Side-chain swaps in an antibody against a periplasmic heavy metal sensor

An aspartate on one helix of the target, a periplasmic heavy metal sensor from Alphaproteobacteria, faces charged, aromatic and aliphatic side chains of an antibody Fv at once. The site around it is mostly helical, with a short stretch of loop. All structures and binding outcomes here are computed estimates, and none has been measured.

Target sequence, possibly a single domain: MMDRTLGRRVMLAGLLAATGATACLAGAGLAQEGHTRHGLHGMAEHRRATDPAAMDRHLQKMLPDGAPDQRDRLNALAGTVHADVSALHEQFQETHRRTHALLLRPTIDRAALESLRVEQVRQIDGLSRHLFGALADAAEVLTPEQRARLAAGHKGR

Starting antibody: VH: EVQLVQSGRGLVRPGGSLRLSCAASGFQFEWQIMSWVRQGPGMGLEWVSTISGSGARTYYVDSVKGRFTISRDNSKDTLFLHMTSLRAEDTAVYYCAKVGVWGSPGLEFDSWGQGTLVTVSS VL: DIVMTQSPSTLSASVGDRVTITCRASQSISNYLAWYQQKPGKAPKLLMYKASSLHTGVPSRFSGSGSGTEFTLTISSLQTDDFATYYCQKDNSYPLTFGPGTKVEIK

This is the structural model for those sequences.
Amino acid sequence: MMDRTLGRRVMLAGLLAATGATACLAGAGLAQEGHTRHGLHGMAEHRRATDPAAMDRHLQKMLPDGAPDQRDRLNALAGTVHADVSALHEQFQETHRRTHALLLRPTIDRAALESLRVEQVRQIDGLSRHLFGALADAAEVLTPEQRARLAAGHKGR
Amino acid sequence: EVQLVQSGRGLVRPGGSLRLSCAASGFQFEWQIMSWVRQGPGMGLEWVSTISGSGARTYYVDSVKGRFTISRDNSKDTLFLHMTSLRAEDTAVYYCAKVGVWGSPGLEFDSWGQGTLVTVSS
Amino acid sequence: DIVMTQSPSTLSASVGDRVTITCRASQSISNYLAWYQQKPGKAPKLLMYKASSLHTGVPSRFSGSGSGTEFTLTISSLQTDDFATYYCQKDNSYPLTFGPGTKVEIK
Repeated sequence: MMDRTLGRRVMLAGLLAATGATACLAGAGLAQEGHTRHGLHGMAEHRRATDPAAMDRHLQKMLPDGAPDQRDRLNALAGTVHADVSALHEQFQETHRRTHALLLRPTIDRAALESLRVEQVRQIDGLSRHLFGALADAAEVLTPEQRARLAAGHKGR
Repeated sequence: EVQLVQSGRGLVRPGGSLRLSCAASGFQFEWQIMSWVRQGPGMGLEWVSTISGSGARTYYVDSVKGRFTISRDNSKDTLFLHMTSLRAEDTAVYYCAKVGVWGSPGLEFDSWGQGTLVTVSS
Repeated sequence: DIVMTQSPSTLSASVGDRVTITCRASQSISNYLAWYQQKPGKAPKLLMYKASSLHTGVPSRFSGSGSGTEFTLTISSLQTDDFATYYCQKDNSYPLTFGPGTKVEIK
């Protein structure tokens, strides 16, 4: 048994994983070069990473007692994360192209490869900061009672 | 840069109809909450209507319910206000506005259009 | 519905003055209060949100305080650019009601 602290951190991360990390994983293209389809891509015939109407329906299920304005706010936050993830996806595709070009040269420029690595780490760091900022903002939209219920793994229905 | 560019002015007789538009750029429009706020001549600001990012939910101030319809076309990044059964007291400058998302759980307006004057006169 | 009021309705002041504007809600709105500045013929600008948080690009001479039912906006040293009308707004739930405004005029 790992930890009984499946508390508010886990449930809030789970909520934003549904709203923000789904967009993050799909937009980052983490499964792009992979040999195995990621579970997010295999679940329920997903055509795209995110869709505002689909996200709203998901939030209705996650927060059945949520006010409509709470869901509207959470959807707007998901949109900002989606924008950053989409930008990161394009950046990763560009890094992939540049890396391939460098690896096809007669002489391997290790300094150029290291520069690409550093650039990619900076891009991931920026997204991580945005995601945690969005988690904090989402927590403020929720009532303390809603946060406690999500942290307890409420399965009531 | 967030920009909200509104349609031109309107002059309408009482009982008439008018449709305002607001073209958005610089943000993921289809995700964001949008509103209309109006200001009568020499008057303060009055919130009129709000629409969710997907358009699934709309909200109105009581004085315009049943007469005004807020809508959006997310494929063209455009917000609309369709006004019918217009009255003299609807005369105002109408602003489109974007609800801010960072650092606040509230529904404050962080970006505004330039305003559209609507005059309802017999 | 929650009624928003502001005082004073008009305020005359000189450059360099400390100016304080009050906003009251008829019921508690916690810290869900925004402040806007509007100059004649222009759209409003967001100054503050969450009662005391300064919006990006707003000068630090502006500050806000309060929670519950009473809020203040303070300009520590009035500048020529600050002559305008100031509105508070509750933004916790619909309707998103504005206060009636406070006009700050040059003395």

Antibody residues are marked HC (heavy chain) or LC (light chain) and numbered sequentially along each chain. Unmarked residues belong to the target, including that aspartate, Asp72.

At the start, CDR-H1 lies along the surface running from Thr50 to Ala83, while CDR-H2 meets Asp56 and Asp72. CDR-H3 reaches from Arg73 across to His130, Asp137 and Glu140. Each design is made from, and compared with, the best design so far.

Design 1. HC G103I + P105I is predicted to be severely damaging. In the starting CDR-H3, the backbone of HC Gly103 hydrogen-bonds to Asp137, and HC Pro105 rests against Glu140 and Val141. With both swaps, the antibody has no reliable placement on the target. Glycine permits unusual backbone angles and proline restricts them, so branched isoleucines may distort the loop.

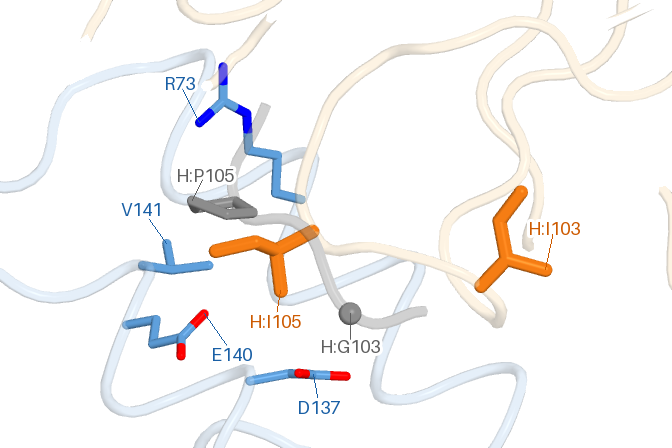
HC G103I + P105I near Arg73, Asp137, Glu140 and Val141, with old side chains gray, new ones orange and target residues blue. In every panel, a dashed line is a polar contact in that particular model; a bond that most other predictions lack is treated as absent in the text.

Design 2. With HC P105E + LC Y32F, computed binding goes down sharply. No dependable complex emerges. LC Tyr32, in CDR-L1, only grazes Glu140 beforehand, so the loss of its hydroxyl seems the smaller change. Replacing HC Pro105 removes a rigid ring and puts a negative charge where Glu140 could repel it.

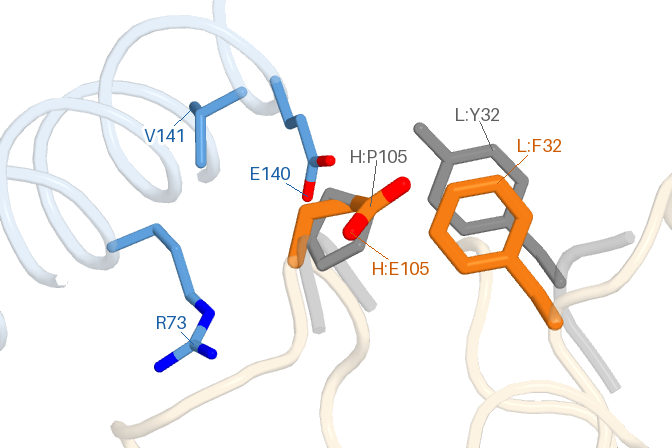
HC P105E + LC Y32F with Arg73, Glu140 and Val141.

Design 3. After HC R57L + LC Y32L + Y94W, predicted affinity is far lower. HC Arg57 of CDR-H2 ordinarily forms salt bridges with Asp56 and Asp72 and lies against Pro68, despite the like charge of nearby Arg71. Leucine cannot pair with either acid. The two light-chain tyrosines have only marginal contacts to lose, making the arginine the likelier cause, although the new complex is too uncertain to inspect.

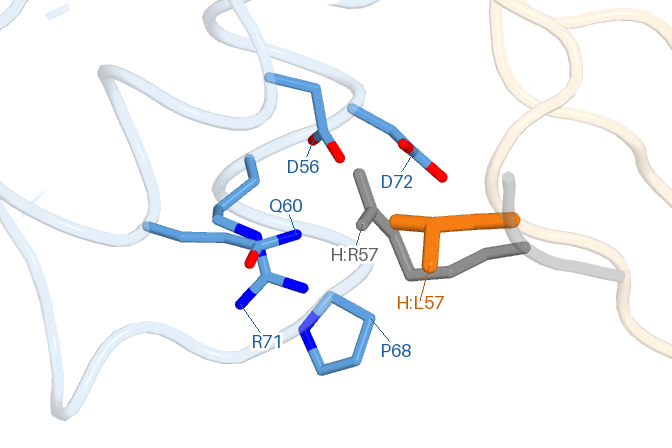
HC R57L beside Asp56, Pro68, Arg71 and Asp72.

Design 4. HC Q28L + W102R is predicted to be advantageous. In CDR-H1, HC Gln28 touches Ala83, whereas leucine covers both His82 and Ala83. In CDR-H3, HC Trp102 lies against His130, Gly133 and Ala134, and arginine trades that packing for a salt bridge to Asp84. Wider nonpolar contact and a complementary charge could each contribute. Both swaps are carried forward in what is now the best design so far.

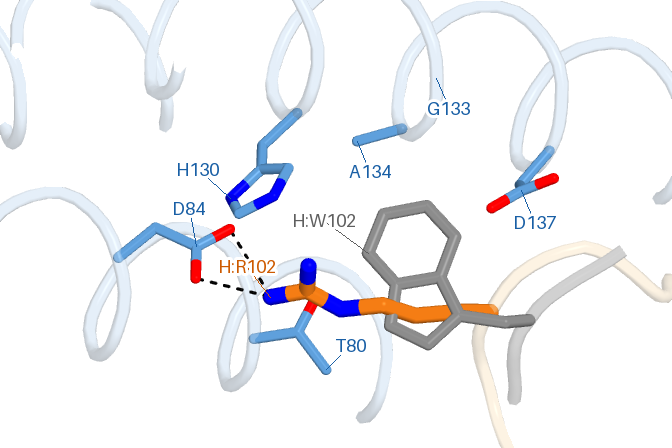
HC W102R among Asp84, His130, Gly133, Ala134 and Asp137.

Design 5. HC S54E + R57Y + S104P makes predicted binding much weaker. The model cannot settle on a binding arrangement. Tyrosine lacks the charge with which HC Arg57 pairs with Asp56 and Asp72, and glutamate adds negative charge to the same loop, where HC Ser54 only brushes Ala53. Proline may also disturb the backbone hydrogen bond from HC Ser104 to Arg73.

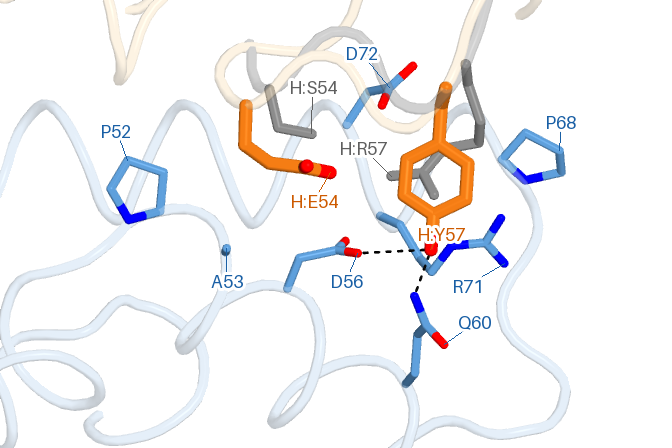
HC S54E + R57Y with Pro52, Ala53, Asp56 and Asp72.

Design 6. HC R57P + G103P is expected to hurt greatly. One proline removes the side chain that bridges Asp56 and Asp72. The other replaces the glycine whose backbone bonds to Asp137, and proline has no amide hydrogen to donate. Either change might explain why no credible complex is found.

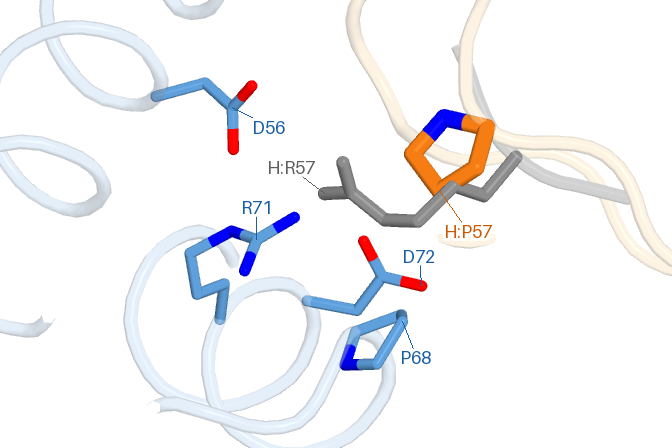
HC R57P near Asp56, Pro68, Arg71 and Asp72.

Design 7. For HC Y59N + R102H + G106A, computed binding drops steeply. The hydrogen bond from HC Tyr59 to Asp72 disappears, as does the backbone bond from HC Gly106 to Arg73. Histidine, shorter than arginine and mostly uncharged, gives up the Asp84 salt bridge and only skims Asp137. HC Pro105 also leaves Glu140, suggesting that CDR-H3 has shifted.

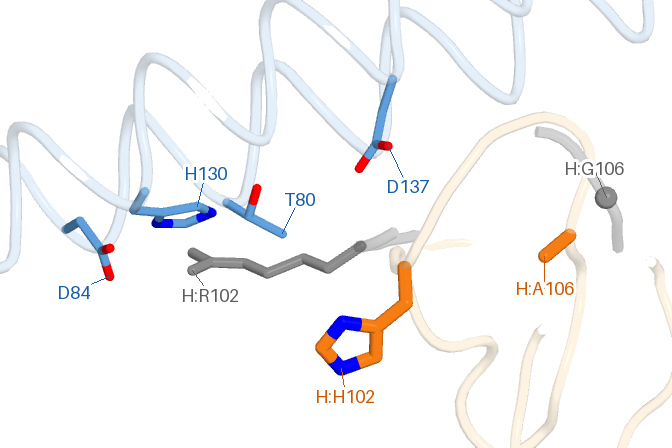
HC R102H + G106A with Thr80, Asp84, His130 and Asp137.

Design 8. Predicted affinity is lower with HC W31T + S104T. The broad indole of HC Trp31, in CDR-H1, spans Thr50, Asp51, Pro52, Met55, Asn75, Ala78 and Gly79. The small threonine reaches only Thr50 and Gly79. HC Thr104 keeps the backbone bond to Arg73, so lost packing in CDR-H1 is the more plausible explanation, though HC Tyr59 also loses its bond to Asp72.

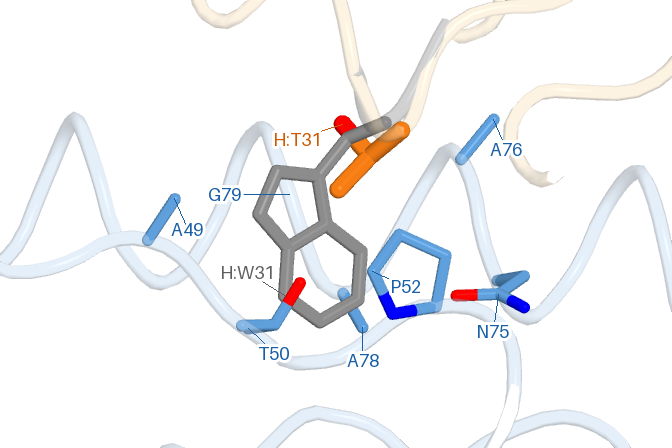
HC W31T facing Thr50, Pro52, Asn75, Ala78 and Gly79.

Design 9. HC R57L + G103N sends computed binding far down. Leucine again removes the charge that pairs with Asp56 and Asp72, and no trustworthy complex results. Asparagine can adopt some of glycine's backbone angles, but it adds a side chain close to Asp137. Because the swaps come together, their separate costs remain unknown.

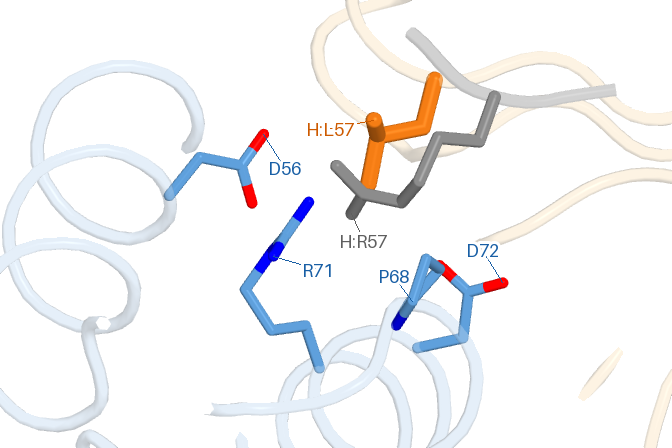
HC R57L with Asp56, Pro68, Arg71 and Asp72.

Design 10. HC Y59M + G100L + LC N92D is predicted to be tolerated, with essentially no change. Methionine forfeits the hydrogen bond from HC Tyr59 to Asp72, which therefore appears dispensable here. HC Leu100 keeps the Arg73 bond that glycine makes, since it uses the backbone. In CDR-L3, LC Asp92 loses the asparagine's faint contact with Asp69. With no gain, these swaps are set aside.

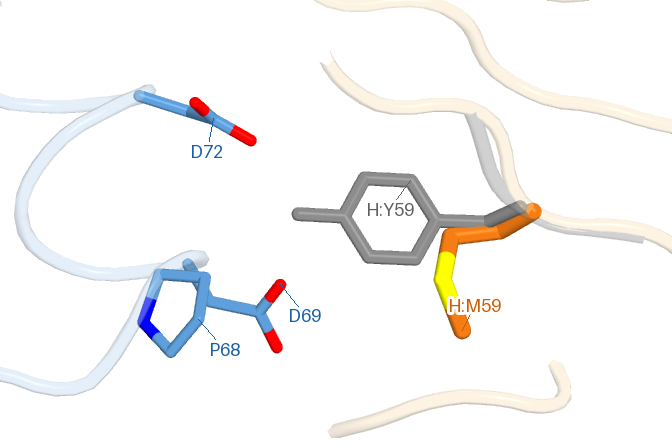
HC Y59M near Pro68, Asp69 and Asp72.

Design 11. With HC E30Q + A56S + R102G, predicted binding is weaker. HC Gln30 sits against Pro52 as the glutamate does, and HC Ser56 adds only a glancing contact with the target's Asp56. The clearest change is at HC position 102, where glycine loses the Asp84 salt bridge and scarcely reaches Leu77 and Asp137. That missing charge probably contributes to the decline.

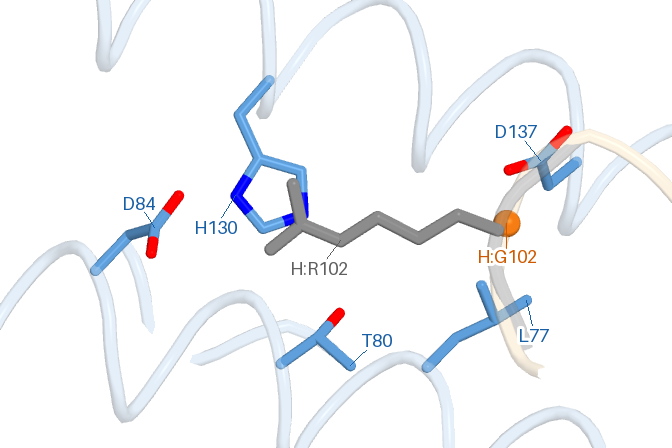
HC R102G with Leu77, Thr80, Asp84 and Asp137.

Design 12. HC E30R + Y59F + G106L is predicted to be highly damaging. HC Arg30 retains contact with Pro52 despite the charge reversal. Phenylalanine has no hydroxyl for Asp72, but design 10 loses that bond without penalty. HC Leu106 loses glycine's backbone bond to Arg73, as alanine does in design 7, suggesting that this point in the loop has little room for a side chain.

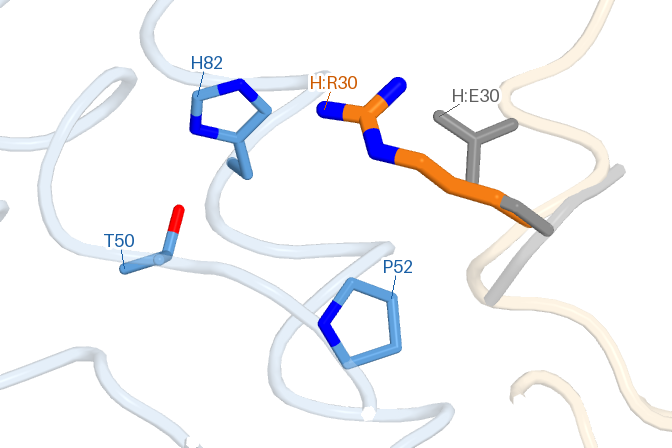
HC E30R beside Thr50, Pro52 and His82.

Design 13. Computed binding falls a long way with HC W31Y + Q32D + V101I. Tyrosine gains a hydrogen bond to the Thr50 backbone but loses the tryptophan's packing against Asp51, Met55 and Ala78. HC Gln32 lies against Ala76 and bonds to its backbone, whereas the shorter aspartate hardly reaches it. HC Ile101 keeps valine's contacts with Ala76, Leu77 and Thr80 and adds a backbone bond to Arg73. The CDR-H1 losses apparently outweigh these gains and new contacts made by HC Arg102.

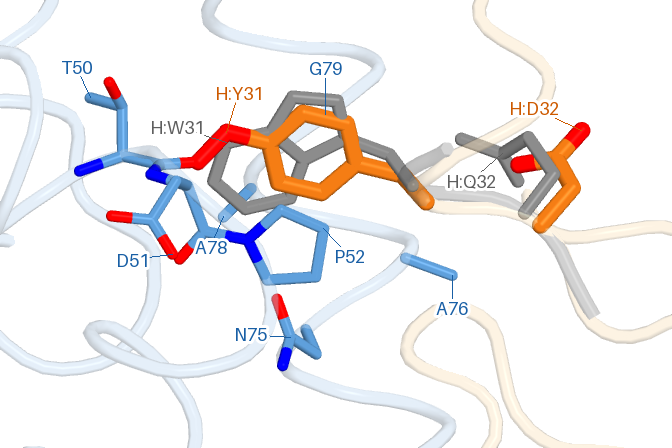
HC W31Y + Q32D with Thr50, Pro52, Asn75, Ala76 and Ala78.

Design 14. HC Y59W + S104L + LC N92D leaves predicted affinity about the same. Tryptophan gives up the Asp72 hydrogen bond and only grazes Pro68 and Asp72, while neither HC Leu104 nor LC Asp92 holds a lasting contact. HC Pro105 leaves Glu140 and Val141, and the salt bridge from LC Lys50 to Glu140 is lost. The contacts do not explain why so much loss is tolerated. The swaps are not kept.

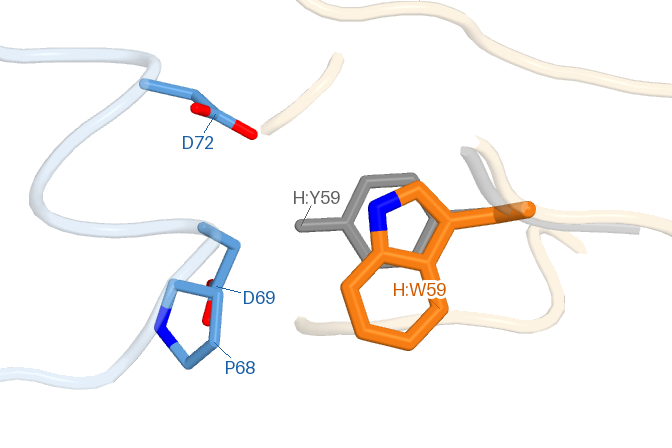
HC Y59W near Pro68, Asp69 and Asp72.

Design 15. HC Q32D + R102G + P105G is expected to hurt badly. Aspartate loses the glutamine's hold on Ala76, and HC Gly102 cannot form the Asp84 salt bridge. HC Gly105 keeps a backbone bond to Arg73 but no longer covers Glu140 and Val141. Since design 14 tolerates losing that packing, any benefit of the proline may lie in stiffening the loop.

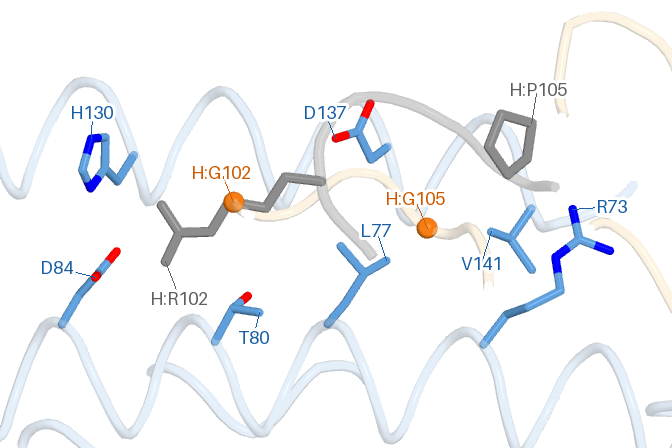
HC R102G + P105G with Arg73, Thr80, Asp84 and Val141.

Design 16. Predicted binding is stronger with HC S54Y + G100N + E108I. Where HC Ser54 only brushes Ala53, tyrosine lies against both Pro52 and Ala53, small nonpolar residues that suit an aromatic ring. HC Asn100 loses glycine's bond to Arg73, and HC position 108 makes no persistent contact before or after. Meanwhile HC Arg102 gains hydrogen bonds to Thr80 and the His130 backbone. The gain could come from the ring, an indirect adjustment of CDR-H3, or both. All three swaps join the best design so far.

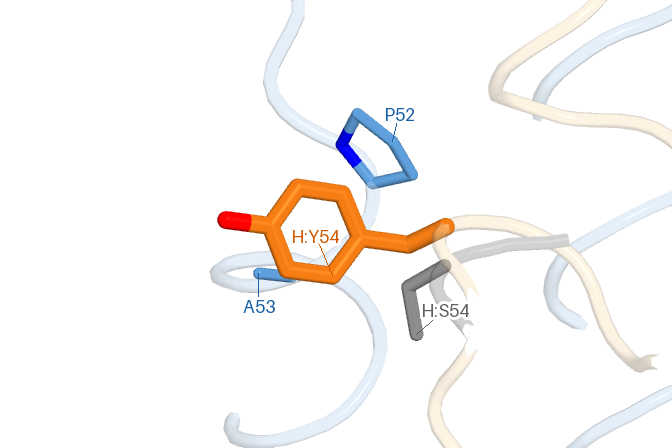
HC S54Y with Pro52 and Ala53.

Design 17. HC W31Y + Y59H lowers predicted affinity. Histidine preserves the hydrogen bond to Asp72. Tyrosine keeps Pro52, Gly79 and His82 and reaches Ala83, but gives up the tryptophan's contacts with Thr50, Asp51, Met55, Asn75 and Ala78. HC Gln32 also loses its bond to Ala76. New hydrogen bonds from CDR-H2 to Asn75 and Arg71 seem not to compensate for a poorer CDR-H1 fit.

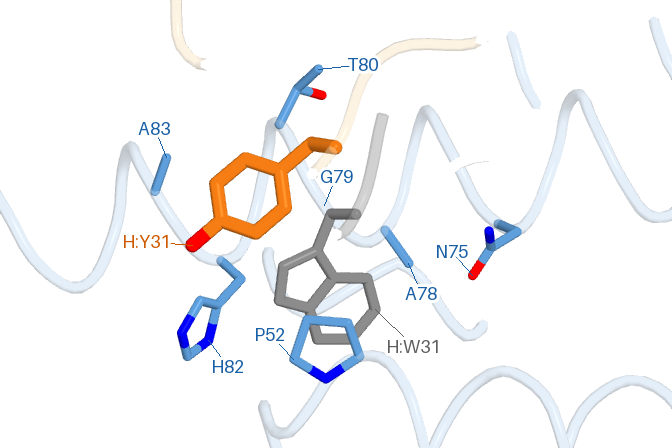
HC W31Y among Pro52, Asn75, Gly79, His82 and Ala83.

The best design overall is design 16, which differs from the start by HC Q28L + S54Y + G100N + W102R + E108I. Its predicted binding is far stronger than that of the starting antibody, and its interface is modelled with confidence.

Final antibody: VH: EVQLVQSGRGLVRPGGSLRLSCAASGFLFEWQIMSWVRQGPGMGLEWVSTISGYGARTYYVDSVKGRFTISRDNSKDTLFLHMTSLRAEDTAVYYCAKVNVRGSPGLIFDSWGQGTLVTVSS VL: DIVMTQSPSTLSASVGDRVTITCRASQSISNYLAWYQQKPGKAPKLLMYKASSLHTGVPSRFSGSGSGTEFTLTISSLQTDDFATYYCQKDNSYPLTFGPGTKVEIK

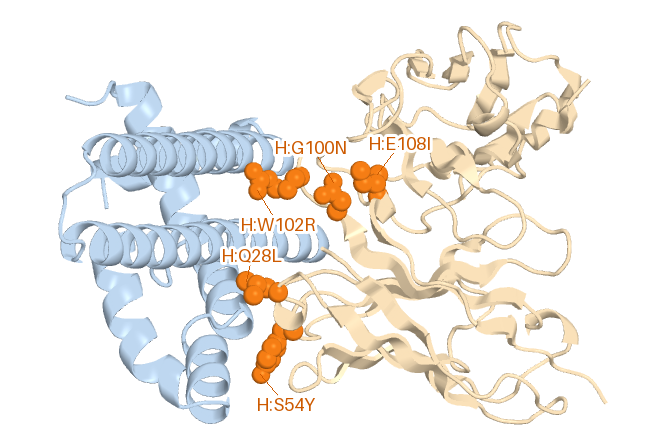
The final complex, with the target pale blue, the antibody pale orange and side chains that differ from the start as orange spheres.

For this target, the predictions favor long, positive side chains at two acidic patches. HC Arg57 pairs with Asp56 and Asp72, and in the final model HC Arg102 pairs with Asp84 and Asp137. They also favor broad packing, with HC Trp31 between Pro52 and Gly79, HC Tyr54 over Pro52 and Ala53, and HC Leu28 against His82 and Ala83. HC Gln32 supplies the reach needed to bond to the Ala76 backbone. In CDR-H3, the favored pattern keeps HC Gly103, Pro105 and Gly106, probably for the loop shape that presents backbone groups to Arg73 and Asp137.

No swap is tested alone, so these preferences are inferences from combinations. HC positions 59, 100 and 104 appear to allow some variety. The changes to avoid are neutral replacements for either arginine, a smaller side chain at HC position 31, aspartate at HC position 32, and replacement of those two glycines or the proline in CDR-H3.